Antibody Fv substitutions against a bacterial thioredoxin-like fold domain-containing protein

Target, a bacterial thioredoxin-like fold domain-containing protein: MLTVRILGPGCVSCNRLHKTLIDILDELGLAADVENIHDLDEIWRHGVMMTPALVINGETKSAGRLPTPAQIKEWLQTAAAQSSG

Starting Fv, with heavy and light chains each numbered sequentially: VH: DVQLQESGPSLVKPSQTLSLTCSVTGDSITSGSWSWIRKFPGNRLEYMGYVDIDGKPYYNPSLKSRISITRDTSKNQYYLDLNSVTTEDTATYYCANLAKNYWGQGTLVTVSA VL: DIVLTQSPATLSVTPGNSVSLSCRASQSVSKYLHWYQQKSHESPRLLIKFASRRVSGIPSRFSGSGSGTDFTLSINSVETEDFGMYFCQQGAFHHLTFGGGTKLEIK

The predicted pose of the binder on its target:
Amino acid sequence: MLTVRILGPGCVSCNRLHKTLIDILDELGLAADVENIHDLDEIWRHGVMMTPALVINGETKSAGRLPTPAQIKEWLQTAAAQSSG
Amino acid sequence: DVQLQESGPSLVKPSQTLSLTCSVTGDSITSGSWSWIRKFPGNRLEYMGYVDIDGKPYYNPSLKSRISITRDTSKNQYYLDLNSVTTEDTATYYCANLAKNYWGQGTLVTVSA
Amino acid sequence: DIVLTQSPATLSVTPGNSVSLSCRASQSVSKYLHWYQQKSHESPRLLIKFASRRVSGIPSRFSGSGSGTDFTLSINSVETEDFGMYFCQQGAFHHLTFGGGTKLEIK
Repeated sequence: MLTVRILGPGCVSCNRLHKTLIDILDELGLAADVENIHDLDEIWRHGVMMTPALVINGETKSAGRLPTPAQIKEWLQTAAAQSSG
Repeated sequence: DVQLQESGPSLVKPSQTLSLTCSVTGDSITSGSWSWIRKFPGNRLEYMGYVDIDGKPYYNPSLKSRISITRDTSKNQYYLDLNSVTTEDTATYYCANLAKNYWGQGTLVTVSA
Repeated sequence: DIVLTQSPATLSVTPGNSVSLSCRASQSVSKYLHWYQQKSHESPRLLIKFASRRVSGIPSRFSGSGSGTDFTLSINSVETEDFGMYFCQQGAFHHLTFGGGTKLEIK
């Protein structure tokens, strides 16, 4: 099962990313454990210097900007293929 | 007791590639994100990019076509390559882990003919 | 790009007096604004993280405030070891940027 983490302060951009992720997961028929991480000390400990940050299966895919839906879809499909192997 | 030490040439000719090494002792480079930052004459700081705990880089968009940040976990080192330099790339270059507040001492690199 | 504008560029102060340093962001950075000190011939040193959270080991005379676009670093009763450069830095959106710095010098 995919793990997806959104690191950020819970701003408008973080919420847009979360909604985009849910929509894409539904489109692809993928199950994922999606969580927003708002704790500033936890975000700082992950070593990301810019938010929002998107982490899929422990791998940071983007930070400091919203990725495109096409990028997110590609990342989720790749991660799902690796998880089902 | 963590130390970061920059090493590499202090003089690079225009159009060449600037290559620097950061040697890390006292911590593993797989334990966080490791950055390159430069300070221009006149005290302006520019964040160049980082390599994350998985070895994946992120680059400042202004440098994206010219920059490469890589690492070698067996040597506990990470690297900066900046291609096609001009005199405007003259700066003091720092390696750093910003989240842990580790900084190297900085190394001045001059780009001139 | 998010531009961080620090003012004043230079601040002359007699030890014992208090000062405030300003950092203004061109757009909101929420609380993702950090303050560094850089003394002559030294590397930058993190003082305040997330606008107001003092780093362990930093004297209590340093404090930070603000959110969004307007941020202040306050130094209550400046000591001689406090002279040097102060930079703000953000990482909320876009690539990470630094302010132009404020030089704190002895009057």

All structures and binding outcomes here come from computation, not experiment.

1. There is reason to expect that threonine in place of heavy Asp52, with lysine in place of heavy Ala99, makes binding weaker than in the starting Fv, which remains the template. Heavy Asp52 only grazes target Thr60, whereas Ala99 rests against target Gly47 and hydrogen-bonds through its backbone to target Trp44. The design yields no reliable pose. A long, charged lysine may fit poorly there, but neither substitution is tested alone.

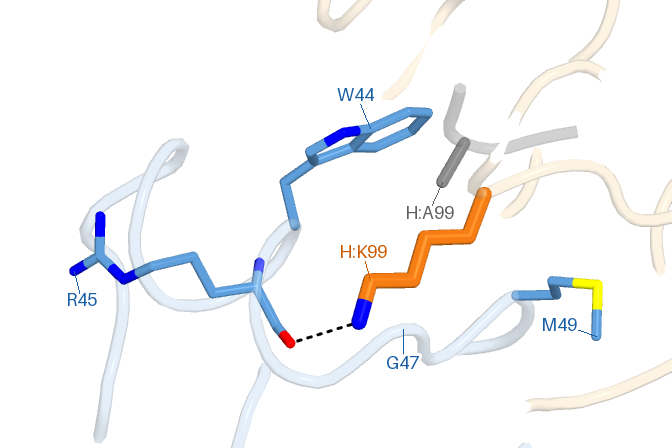
Lysine (orange) in place of heavy Ala99 (gray), with target Trp44, Gly47 and Met49 (blue). In every panel, a dashed line is a polar contact in that particular model; only those that persist from model to model count as bonds in the text.

2. With lysine in place of light Tyr32 and methionine in place of light Leu96, predicted association is disfavored relative to the template. Light Tyr32 lies against target Pro9, Leu40 and Thr51, and light Leu96 against target Met49 and Met50. The new contacts are uncertain, but trading a ring for a charge on a largely nonpolar patch is a plausible cost.

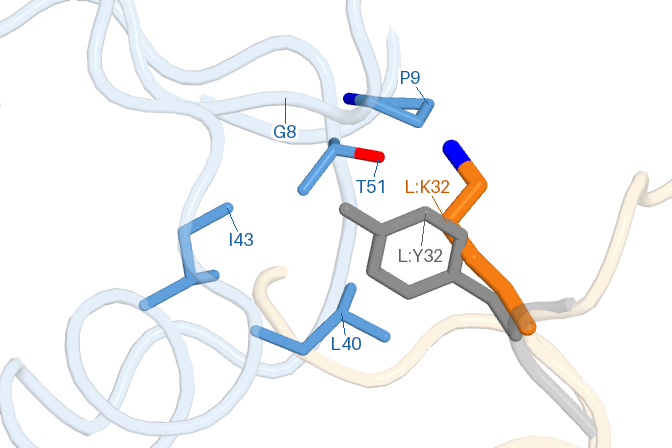
Lysine in place of light Tyr32, overlaid on the template's pose, with target Pro9, Leu40 and Thr51.

3. Threonine in place of heavy Ser33, with phenylalanine in place of light His34, is modelled as an affinity-reducing change. In the template, the serine skims target Gly47 and the histidine meets target Trp44. Both replacements are bulkier and may crowd these neighbors, although no dependable pose confirms this.

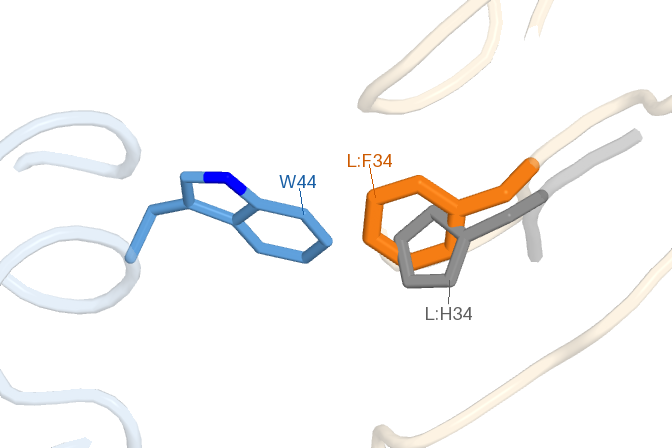
Phenylalanine in place of light His34, with target Trp44.

4. Swapped into the template, tryptophan in place of heavy Asp54, asparagine in place of light His34 and valine in place of light Leu96 greatly boost predicted binding. The aspartate sits close to target Glu59, so the tryptophan, which packs against that residue, probably relieves charge repulsion. The smaller asparagine and valine make only marginal contact. The pose shifts: heavy Tyr50 and Lys56 gain hydrogen bonds to the backbone of target Met49 and Thr60, respectively, and heavy Tyr58 reaches target Ala63. Light Tyr32 loses its packing with target Thr51, as do light Leu46 and Phe50 with target Trp44. The gain belongs to the three substitutions as a set, and this design becomes the template.

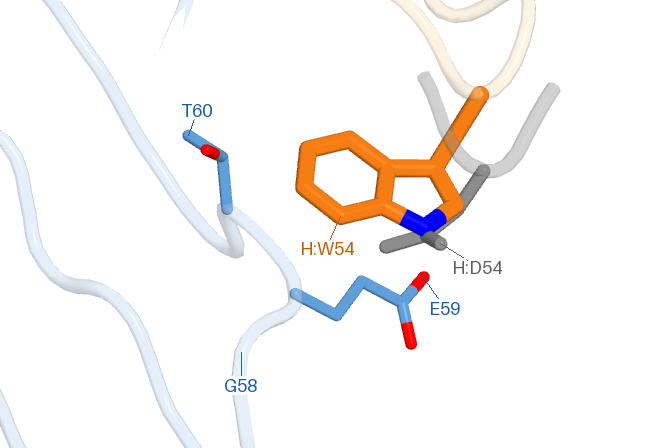
Tryptophan in place of heavy Asp54, with target Gly58, Glu59 and Thr60.

5. The computed outcome of serine in place of heavy Tyr50, histidine in place of heavy Tyr59 and leucine in place of light Phe50 is a large loss of engagement. Besides its hydrogen bond, heavy Tyr50 covers target Val48, Met49 and Met50. Heavy Tyr59 hardly reaches target Met50, while light Phe50 contacts target Leu40 and Asp41. No clear pose emerges, and removing two well-packed rings is the likely reason.

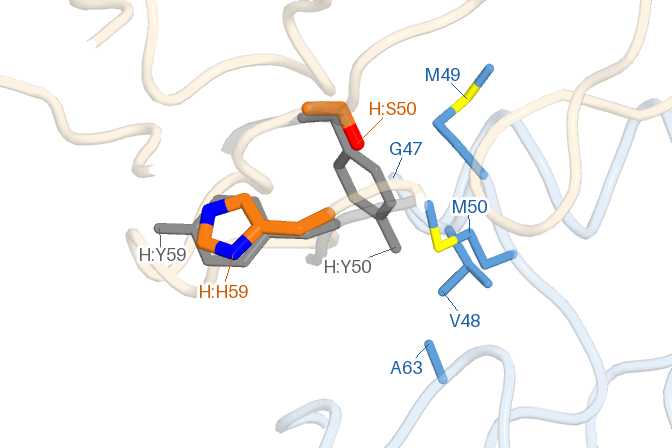
Serine and histidine in place of heavy Tyr50 and Tyr59, overlaid on the template's pose, with target Val48, Met49 and Met50.

6. There is reason to expect that isoleucine in place of heavy Ala99 makes binding stronger. The alanine packs only against target Trp44, while isoleucine also reaches target Gly47 and Met49, apparently filling nonpolar space. The gain comes despite the loss of a salt bridge between light Lys49 and target Asp41. This design becomes the template.

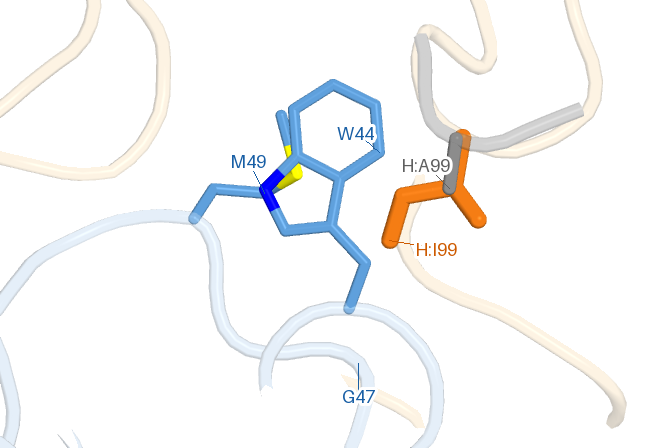
Isoleucine in place of heavy Ala99, with target Trp44, Gly47 and Met49.

7. With tyrosine in place of heavy Ser33, glutamate in place of heavy Trp54 and phenylalanine in place of light Tyr32, predicted association is strongly disfavored. In the template, heavy Ser33 and light Tyr32 hydrogen-bond to the backbone of target Gly47 and Leu40, respectively. The design cannot be placed reliably, but it probably forfeits both bonds and returns a negative charge to the vicinity of target Glu59.

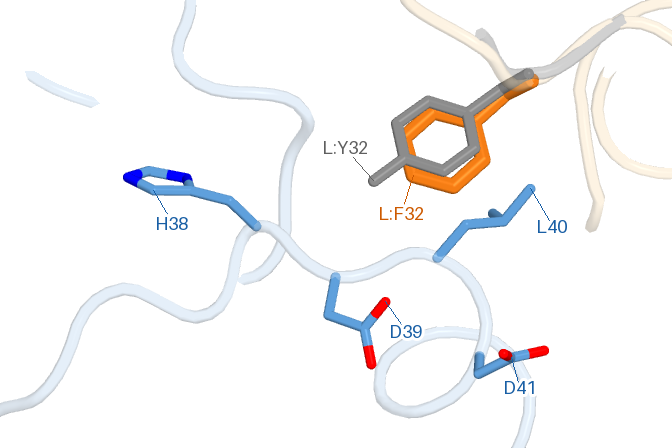
Phenylalanine in place of light Tyr32, overlaid on the template's pose, with target Asp39, Leu40 and Asp41.

8. Arginine in place of heavy Ser33, with lysine in place of light Asn34, sharply reduces modelled affinity. The serine bonds to the backbone of target Gly47, and the asparagine brushes target Trp44. Two long cationic side chains may be hard to house at these uncharged sites, though their positions are unresolved.

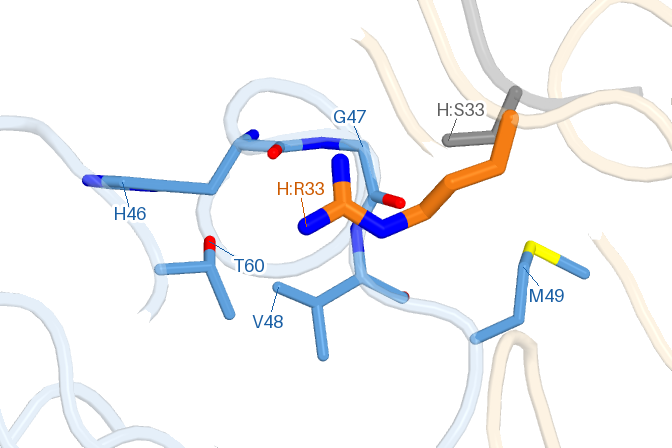
Arginine in place of heavy Ser33, overlaid on the template's pose, with target Gly47, Val48 and Met49.

9. Introduced into the template, phenylalanine in place of heavy Tyr50 and valine in place of light Ala92 impair predicted binding. Phenylalanine contacts target Val48, Met49 and Met50 but lacks the hydroxyl that bonds to the Met49 backbone. Valine keeps the backbone hydrogen bond to target Thr51 and adds packing against target Pro9 and Leu40. Heavy Trp54 also reaches target Gly58, and heavy Tyr58 bonds to the target Thr60 backbone. The lost hydrogen bond may outweigh these additions, although the valine could also contribute to the decline.

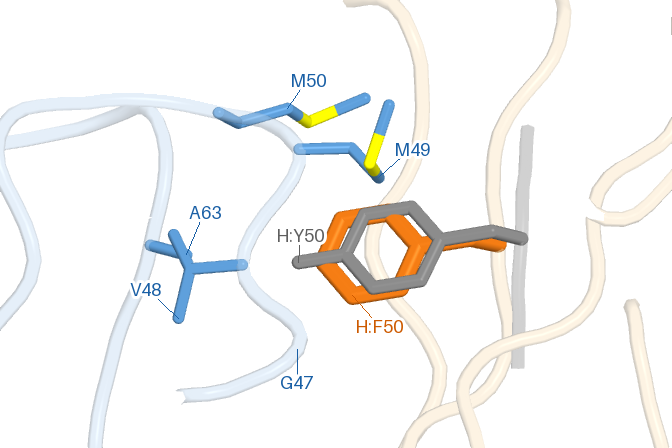
Phenylalanine in place of heavy Tyr50, with target Val48, Met49 and Met50.

10. The expected outcome of aspartate in place of light Gly91 is a large loss of engagement. The glycine lies just within reach of target Trp44, and the design has no trustworthy pose. Aspartate probably forces bulk and charge into a tight nonpolar space, or strains a loop that needs glycine.

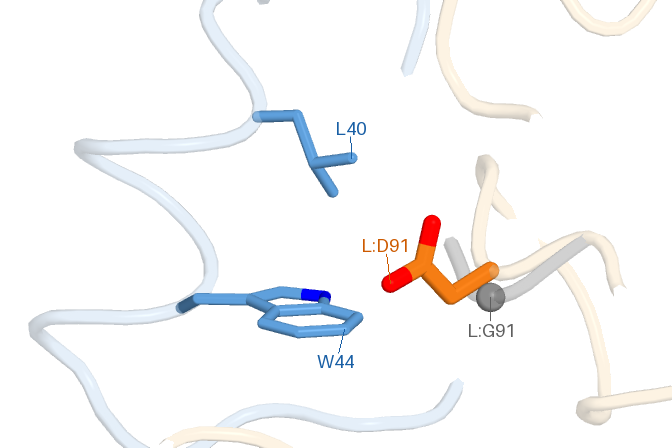
Aspartate in place of light Gly91, overlaid on the template's pose, with target Leu40 and Trp44.

11. There is reason to expect that threonine in place of light Ser30, with glycine in place of light His94, makes binding stronger. The serine has no consistent contact, whereas threonine, with its extra methyl group, meets target Pro9. Glycine keeps the backbone-to-backbone hydrogen bond with target Thr51 but drops the histidine's other bond to it. Light Tyr32 gains packing and a hydrogen bond with target Trp44, while heavy Lys64 approaches the like-charged target Arg65. The added packing may explain the gain, which neither substitution can claim alone. This design becomes the template.

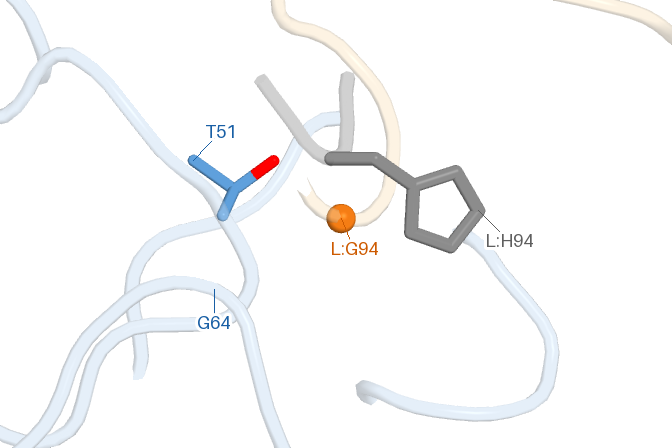
Glycine in place of light His94, with target Thr51 and Gly64.

12. With phenylalanine in place of heavy Ile99, modelled association is disfavored relative to the template. The ring retains contact with target Trp44, Gly47 and Met49 and adds Val48, while heavy Tyr47 reaches target Met49. These contacts do not explain the loss; the site may simply suit a medium-sized side chain better than either alanine or a rigid ring.

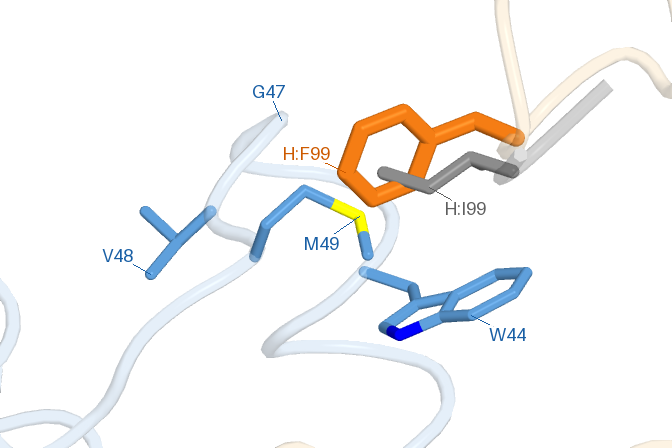
Phenylalanine in place of heavy Ile99, with target Trp44, Gly47, Val48 and Met49.

13. Histidine in place of heavy Lys56, with serine in place of light Lys31, is predicted to be roughly affinity-neutral. Histidine exchanges a salt bridge to target Glu59 for a hydrogen bond and packing, keeps the bond to the target Thr60 backbone, and removes a like charge near target Lys61. These effects may cancel. Either residue at light position 31 only grazes target Leu40. The template is unchanged.

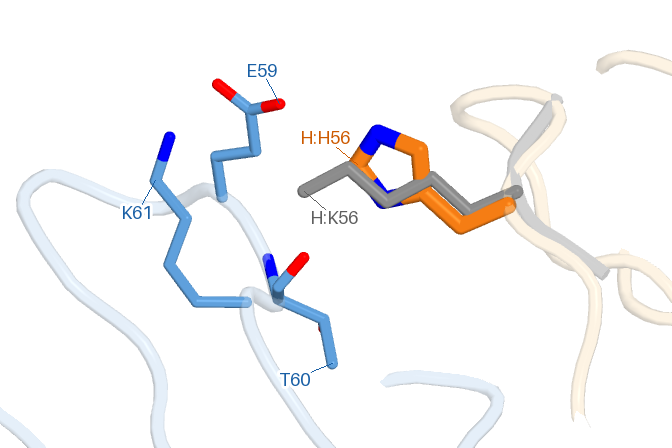
Histidine in place of heavy Lys56, with target Glu59, Thr60 and Lys61.

14. Swapped in alone, serine in place of light Lys31 does not appreciably alter predicted binding. Contact with target Leu40 stays marginal, suggesting that this side chain contributes little. The substitution is not carried forward.

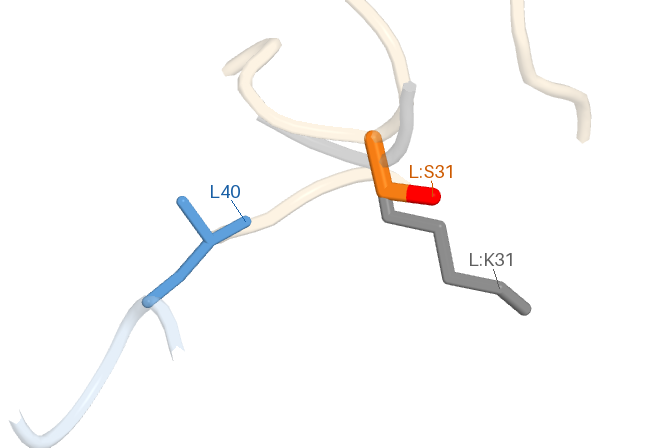
Serine in place of light Lys31, with target Leu40.

15. The computed outcome of aspartate in place of heavy Tyr50, phenylalanine in place of heavy Tyr58 and glutamine in place of light Asn34 is a large loss of engagement. In the template, heavy Tyr50 covers target Met49 and Met50 and bonds to the Met49 backbone, heavy Tyr58 lies against target Ser62 and Ala63, and light Asn34 meets target Trp44. The new pose is uncertain, but replacing a ring with a carboxylate beside the methionines seems the most costly change.

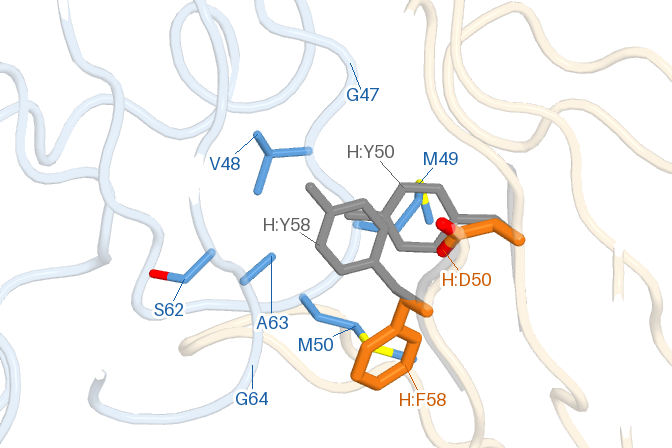
Aspartate and phenylalanine in place of heavy Tyr50 and Tyr58, overlaid on the template's pose, with target Met49, Met50, Ser62 and Ala63.

Design 11 is the best overall, with a confidently modelled interface and far better predicted binding than the start. It carries heavy Trp54 and Ile99 and light Thr30, Asn34, Gly94 and Val96.

Final Fv: VH: DVQLQESGPSLVKPSQTLSLTCSVTGDSITSGSWSWIRKFPGNRLEYMGYVDIWGKPYYNPSLKSRISITRDTSKNQYYLDLNSVTTEDTATYYCANLIKNYWGQGTLVTVSA VL: DIVLTQSPATLSVTPGNSVSLSCRASQSVTKYLNWYQQKSHESPRLLIKFASRRVSGIPSRFSGSGSGTDFTLSINSVETEDFGMYFCQQGAFGHVTFGGGTKLEIK

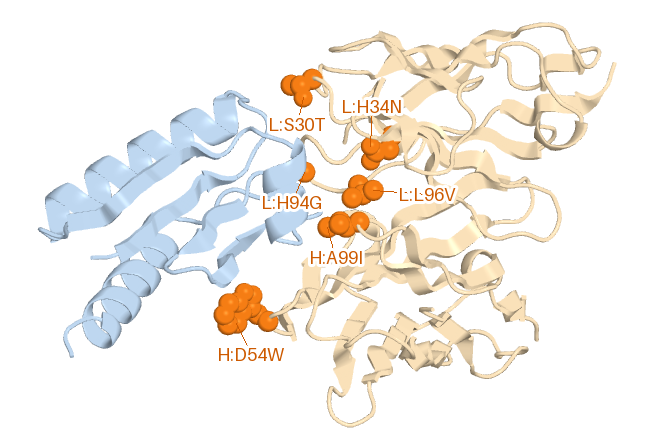
The final complex, with the target pale blue, the binder pale orange and side chains that differ from the start as orange spheres.

The predictions favor a binder that covers target Leu40, Trp44, Met49 and Met50 with nonpolar surface while hydrogen-bonding to the nearby backbone. The clearest single preference is for medium-sized, aliphatic isoleucine at heavy position 99. Combined substitutions support keeping tyrosine at heavy 50 and light 32, where both ring and hydroxyl are used, and compact polar residues at heavy 33 and light 34. The backbone of light Gly91, Ala92 and Gly94 holds target Thr51. Among the acidic sites, target Glu59 pairs with heavy Trp54 and either lysine or histidine at heavy 56, and target Asp41 with light Lys49, Phe50 and Arg53.

The predictions disfavor aspartate at light 91 and phenylalanine at heavy 99. Less directly, they argue against an acid at heavy 54, loss of the ring or hydroxyl at heavy 50, and bulky or charged replacements at heavy 33 and light 34.